Nanobody variants against Desulfobulbus acetolactate synthase

Target, acetolactate synthase from Desulfobulbus: MNTAILRLTVNNHPGVMLQICGLFARRAFNLEGIFCNAIDQGATSCIWLTVDETDKLEQVIKQLAKLEDVLAIEERDDARARIQEMEALMARIA

Starting nanobody, numbered sequentially along its chain: QVQLVESGGGVVQPGRSLRLSCAASGFRFSVTGMGWYRQAPGKQRELVASIDNEGDDTNYADSVKGRFTISRDNSKNTMYLQMNSLKPEDTAVYYCAKQNVYSKPLVFDYWGQGTQVTVSS

This is the structural model for those sequences.
């Protein structure tokens, strides 16, 4: 099972998370993980997405880029180990 | 992993044409914005042209408008720069560059090794 790590930078506006999650839901495309935190003193948010590596991923990326509040999309396989550490921490404090 | 390989450079006389190619691999080319930069000796690298992922939105430096055309073929993972009516001022190393997928404003994060274009008599 292959996953991709995406990092989104978005305007911190009401409804942005709903729009992002809705794109995945409308395509029956599961988000395996999501981490979101405000940056730039709250003006923007950093969103880390762990998603299944499928032939439909490019289409989802294109749709994410069309959202007005999405400022950047990065593919960050180099962050996988740090994402896994965050997942392990969440499991411990749950 | 990411590779951008420029080709098509050479030595040409003023008024002639060259076509540069950039072969890309190691990333999702079809969703990624691309660009061409150049750097003449003793000068800073400058953006020559940029193109969005679908090829619908292109931008050019004023010094090349009407003479250069950027294009891409997503089925071949290749970007092109058609350079017509070349002038000695176009002499530079030309670099292929990519965005990290998408950004507003444009941010390029990876550059090829470059190909030399020399326009001289």
């Amino acid at each position: 099972m292959n996953t991709a790590i995406l990092r989104l930078t978005v305007n911190n506006h009401p409804g942005v998370m709903l729009q992002i999650c809705g794109l995945f839901a409308r395509r029956a495309f599961n988000l395996e993980g999501i981490f979101c935190n405000a940056i730039d003193q709250g003006a923007t948010s950093c969103i880390w997405l762990t998603v299944d590596e499928t032939d439909k991923l490019e289409q989802v990326i294109k749709q994410l880029a069309k959202l007005e509040d999405v400022l950047a999309i990065e593919e960050r396989d180099d962050a996988r180990a740090r994402i896994q550490e965050m997942e392990a921490l969440m499991a411990r404090i749950a | 992993q990411v590779q951008l390989v420029e080709s098509g450079g050479g030595v040409v006389q003023p008024g002639r044409s060259l076509r540069l190619s950039c072969a890309a691999s190691g990333f999702r080319f079809s969703v990624t914005g691309m660009g061409w930069y150049r750097q003449a000796p003793g000068k800073q690298r400058e953006l020559v042209a940029s193109i969005d992922n679908e090829g619908d939105d292109t931008n050019y430096a004023d010094s090349v408008k009407g003479r250069f055309t950027i294009s891409r073929d997503n089925s071949k993972n290749t970007m092109y720069l058609q350079m017509n009516s070349l002038k000695p001022e176009d002499t530079a190393v030309y670099y292929c560059a990519k965005q990290n997928v998408y950004s507003k404003p444009l941010v390029f994060d990876y550059w090829g090794q470059g190909t030399q274009v020399t326009v001289s008599s």

All structures and binding changes here are computed predictions, not laboratory measurements.

1. Is binding lost with N53->M? In the parent, meaning the best design so far, N53 of the binder's CDR2 only grazes target K62. Result: No, predicted binding is preserved, and the parent stays. Methionine rests against K62, but binder N100 loses a hydrogen bond to the backbone of target E75, so gain and loss may cancel.

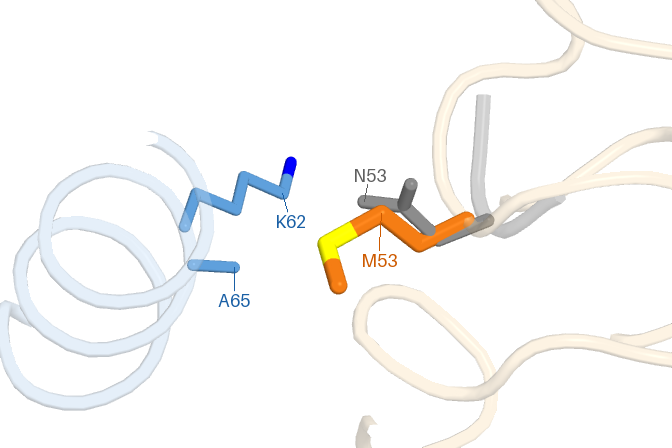
N53->M, with the old side chain gray, the new one orange, and target K62 and A65 blue. These views use one predicted model apiece and draw its polar contacts as dashes; the discussion ignores those that don't recur across predictions.

2. Binder S103, in CDR3, lies against target A72. Compared with the parent, does the S103->D mutant bind better? Result: No, predicted binding declines. The mutant cannot be placed reliably on the target, so there are no contacts to explain why.

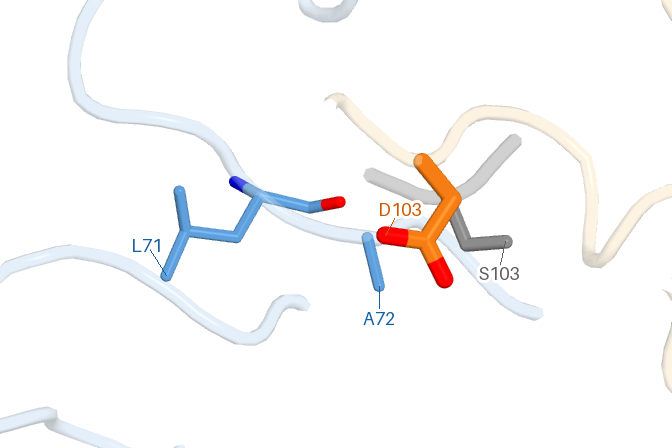
S103->D beside target L71 and A72.

3. How does Y102->F + S103->Y alter recognition of the target? In CDR3, Y102 touches target A65, L71 and I73 and pairs backbone to backbone with I73, while S103 touches A72. Result: Predicted recognition is essentially unchanged, and neither substitution is kept. F102 retains the old contacts and adds A72, Y103 hydrogen-bonds to target E74, and binder K104 gains bonds to the target backbone at E68 and V70. The Y102 hydroxyl seems dispensable, though one substitution could be masking the other.

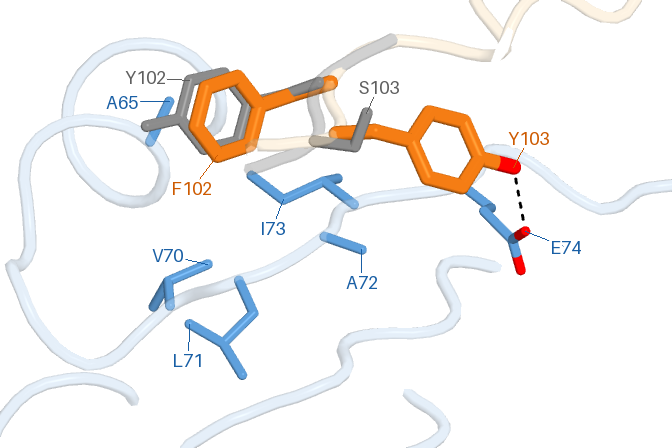
Y102->F + S103->Y with target A65 and V70 through E74.

4. Judge P105->R, at a CDR3 position with no lasting hold on the target: does binding drop? Result: No, predicted binding climbs sharply, and this mutant becomes the parent. Arginine makes no lasting contact either, but binder K104 gains a hydrogen bond to the backbone of target E68. Removing proline may free the loop to settle better, or positive charge may suit this acidic surface.

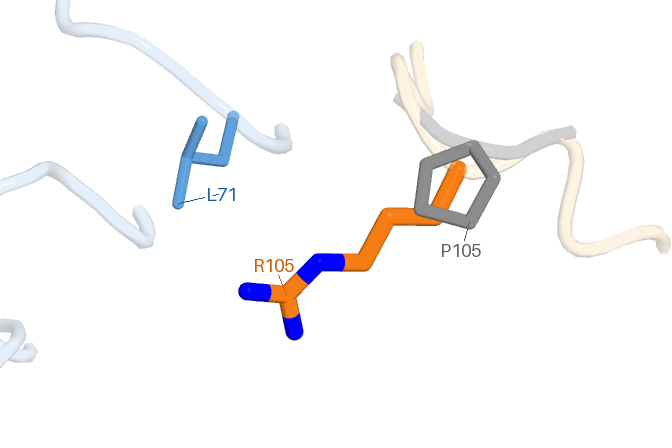
P105->R near target L71.

5. True or false: R28->S + N100->L strengthens binding. R28, in CDR1, forms salt bridges with target E53, E58 and E75; N100, in CDR3, touches target E74 and hydrogen-bonds to the E75 backbone. Result: False; predicted binding gets much weaker. No reliable arrangement of the complex emerges. Losing those polar interactions is a plausible cause, but this mutant cannot divide the blame.

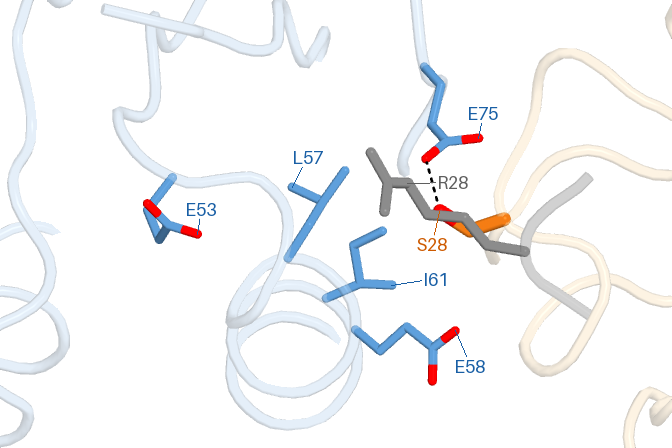
R28->S with target E53, L57, E58, I61 and E75.

6. Is binding lost with K104->R? This CDR3 lysine hydrogen-bonds to the backbone of target E68, lies against L71 and pairs with its backbone. Result: Yes, predicted binding declines. Arginine keeps the L71 contacts and bonds to the target backbone at A65, L67 and V70 instead of E68, while binder Y102 loses touch with target A72. The larger group may win its bonds at the expense of the loop's fit.

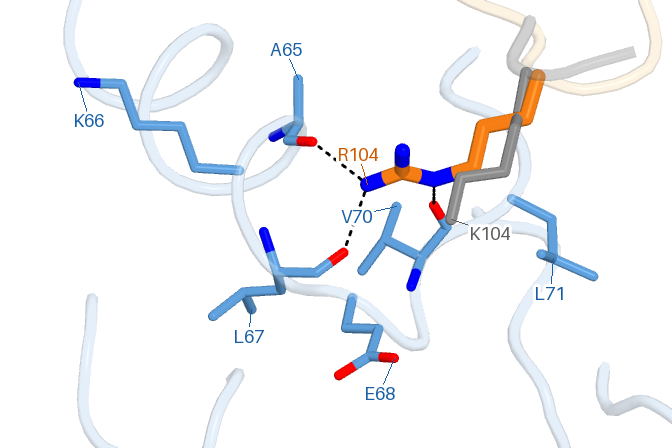
K104->R with target A65 through E68, V70 and L71.

7. V101, in CDR3, touches only target I73. Does V101->L improve on the parent? Result: No, predicted binding is on a par, so valine stays. Leucine reaches target I61, E74 and E75 as well as I73, but the wider contact brings no evident benefit here.

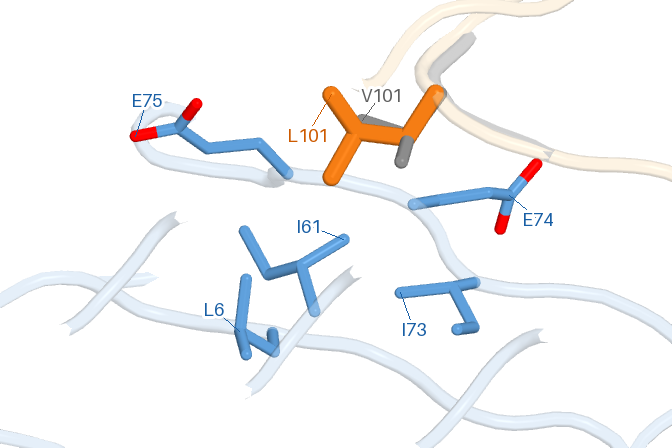
V101->L among target L6, I61, I73, E74 and E75.

8. How does N53->M alter recognition now that the parent carries R105? Binder N53 still only brushes target K62. Result: Predicted recognition improves, and this mutant becomes the parent. Methionine lies against both K62 and A65 of the target, although binder R28 loses its packing with target E58. Unlike in the first mutant, M53 reaches A65 and binder N100 keeps its hydrogen bond, which may be why the same substitution fares differently.

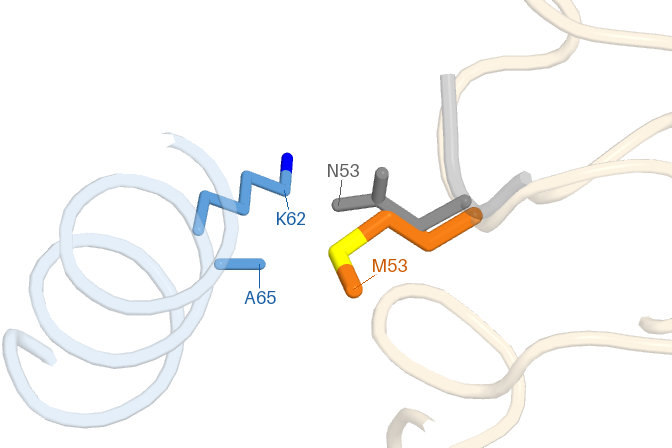
N53->M beside target K62 and A65.

9. Judge K104->Y, replacing the lysine that holds target L71 and bonds to the E68 backbone: does binding drop? Result: Yes, predicted binding drops. Tyrosine preserves the packing and backbone pairing with L71 but loses the E68 bond. A rigid ring probably cannot reach that backbone as a flexible lysine does.

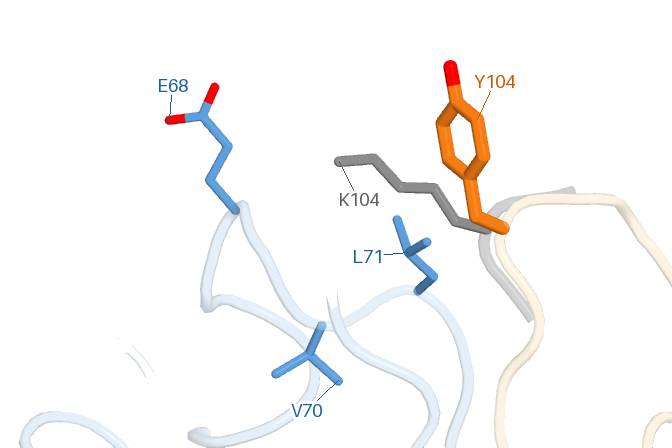
K104->Y with target E68, V70 and L71.

10. True or false: R28->I, replacing the arginine that bridges to target E53 and E75, strengthens binding. Result: False; modelled binding gets far weaker. Isoleucine finds no stable contact, and binder Y102 slips off target L71 and A72, though binder K104 gains a bond to the backbone of target V70. This acidic patch appears to need a long, positively charged partner.

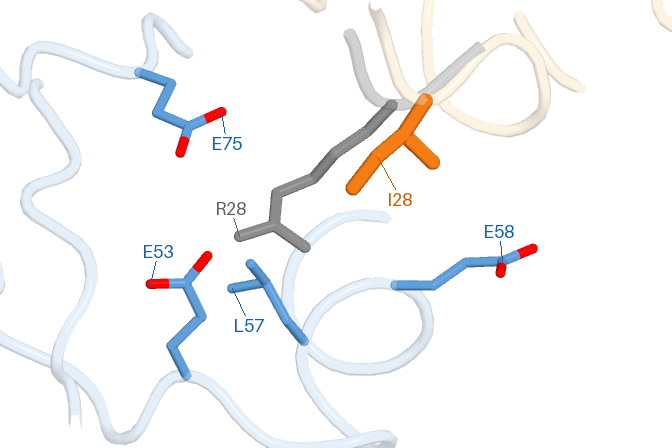
R28->I with target E53, L57, E58 and E75.

11. Is binding lost with V101->L + R105->Y? Binder V101 touches target I73, and R105 just skims target L71. Result: No, binding is predicted to strengthen, and both substitutions pass into the parent. L101 spreads across target I61, I73, E74 and E75, while Y105 settles on L71. Leucine alone makes little difference in an earlier parent, so the gain may come from the ring covering hydrophobic L71 or from the pair together.

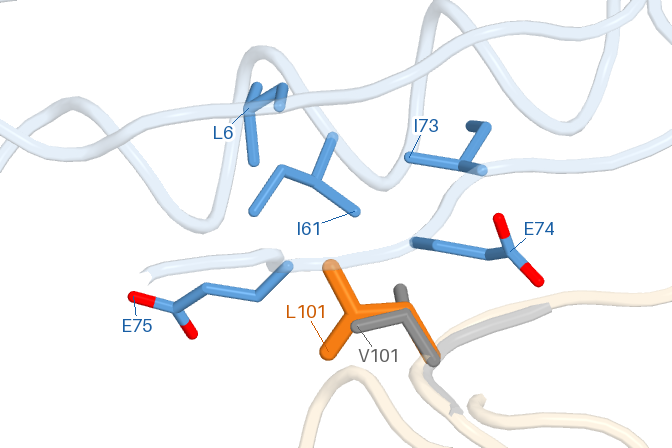
V101->L with target L6, I61, I73, E74 and E75.

12. Against this new parent, where R28 still pairs with target E53 and E75, does R28->I improve binding? Result: No, predicted binding declines steeply. Isoleucine merely grazes target E58, and binder Y102 again loses target L71 and A72. The added CDR3 packing apparently cannot replace the salt bridges.

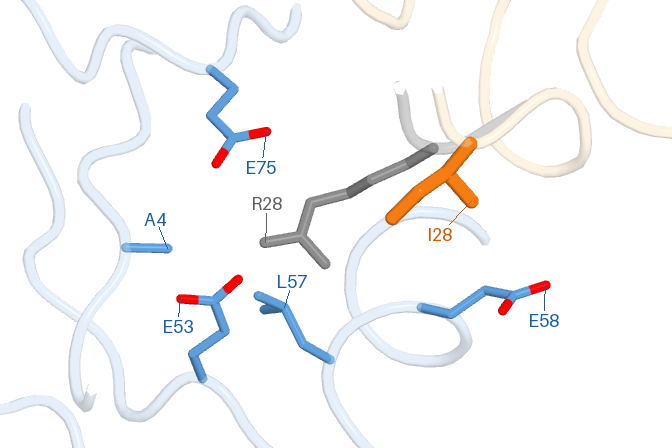
R28->I with target A4, E53, L57, E58 and E75.

13. How does N100->L + K104->R alter recognition? Binder N100 touches target E74 and bonds to the E75 backbone, while K104 packs and pairs with target L71. Result: Predicted recognition worsens greatly. L100 keeps E74 but loses the bond, and binder Y105 leaves L71. New hydrogen bonds, from R104 to the target backbone at L67, E68 and V70 and between the backbones of binder L101 and target I73, seem not to compensate. Either substitution could contribute.

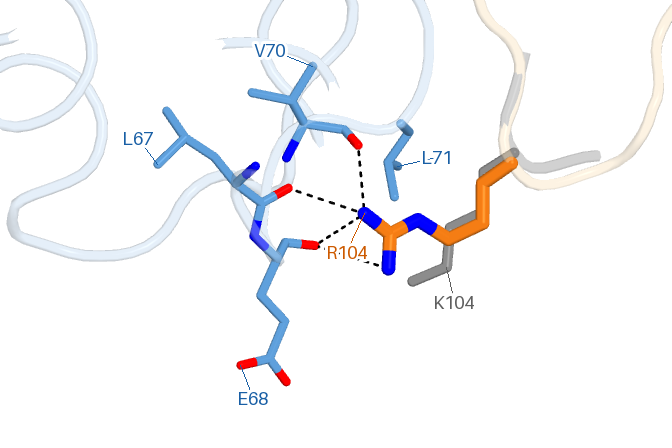
K104->R with target L67, E68, V70 and L71.

14. Judge V31->Y, at a CDR1 valine nestled against target E58, I61 and K62: does binding drop? Result: Yes, computed binding drops sharply. Tyrosine touches the same helix residues, so the contacts do not explain the loss. The space may simply suit a small side chain.

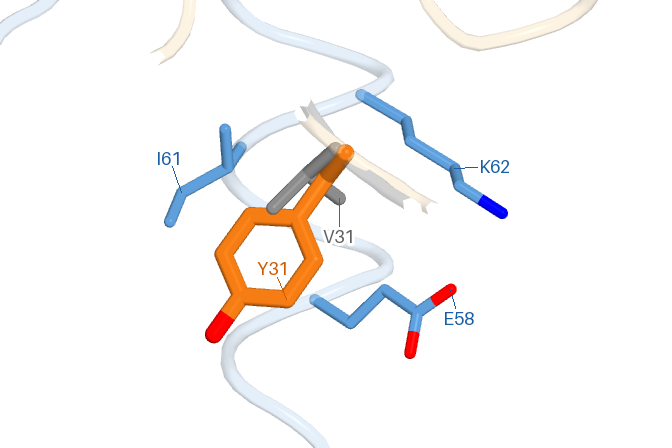
V31->Y against target E58, I61 and K62.

15. True or false: N100->H, replacing the asparagine that touches target E74 and bonds to the E75 backbone, strengthens binding. Result: False; predicted binding gets much weaker. Like leucine, histidine keeps E74 and loses the E75 bond, while binder L101 gains a backbone bond with target I73. With only one substitution involved, the inference is firmer that asparagine's small amide has the geometry this strand needs.

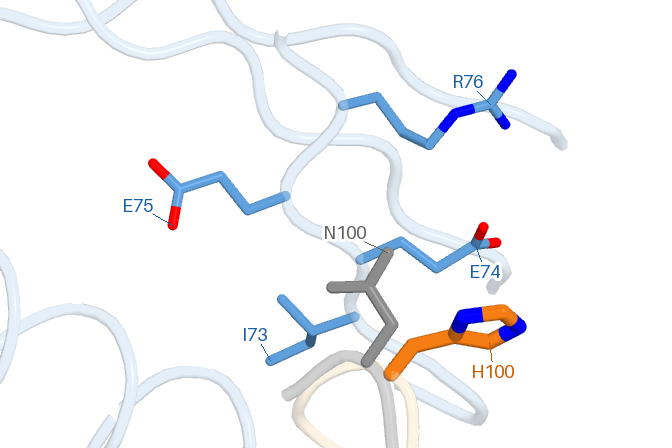
N100->H with target I73, E74, E75 and R76.

16. Is binding lost with M53->F, where the methionine rests on target K62 and A65? Result: Yes, predicted binding declines. Phenylalanine touches the same residues, but neighbouring binder E54 loses its salt bridge with target K66. The stiff ring may shift CDR2 where methionine can adapt.

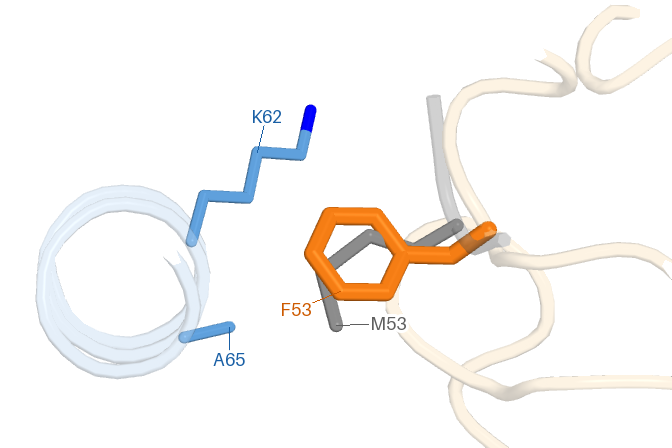
M53->F beside target K62 and A65.

17. Binder S103 now only brushes target L71 and A72. Does the S103->L mutant bind better than the parent? Result: No, predicted binding declines greatly. Leucine lies against target A72 and E74, while the bridge from binder E54 to target K66 disappears. Size alone is an unlikely cause, since tyrosine is tolerated here alongside F102; unlike tyrosine, leucine approaches E74 with no hydrogen bond to offer.

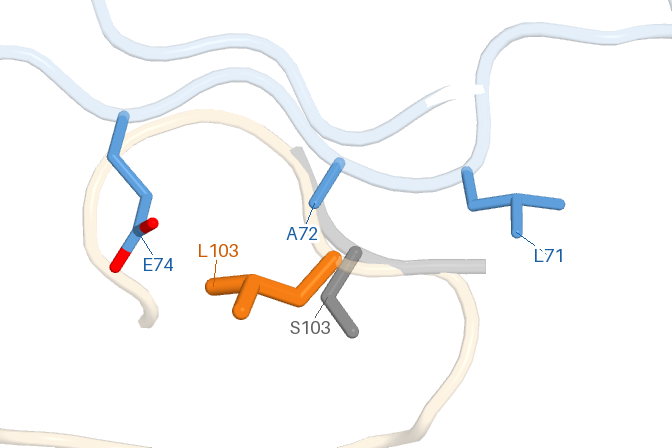
S103->L with target L71, A72 and E74.

The best design overall is mutant 11, which carries N53->M + V101->L + P105->Y relative to the start and is predicted to bind far better.

Its sequence: QVQLVESGGGVVQPGRSLRLSCAASGFRFSVTGMGWYRQAPGKQRELVASIDMEGDDTNYADSVKGRFTISRDNSKNTMYLQMNSLKPEDTAVYYCAKQNLYSKYLVFDYWGQGTQVTVSS

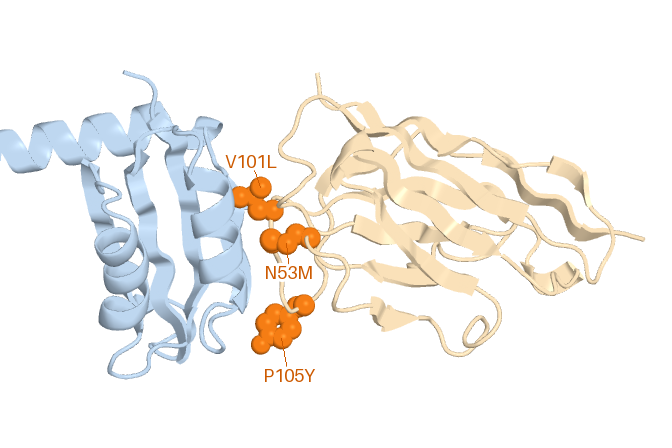
The final complex, with the target pale blue, the binder pale orange and the side chains that differ from the start as orange spheres.

What does this target want from a binder? The predictions favor a CDR3 laid along the target strand from L71 to E75, held by backbone bonds from Y102 and K104 and by the hydrogen bond from N100. They favor asparagine at 100, lysine over arginine or tyrosine at 104, and hydrophobic cover from L101 and Y105 together, beside an aromatic ring at 102. In CDR1 they favor R28 facing target E53 and E75, and a compact V31 against the helix, where binder S30 also bonds to target E58. In CDR2 they favor a flexible M53 on target K62 and A65 that leaves binder E54 paired with target K66.

The predictions disfavor losing the binder's charge at 28, large rings at 31 or 53, aspartate or leucine at 103, and proline at 105. Extra contacts alone are no assurance of better predicted binding, especially when they displace existing ones.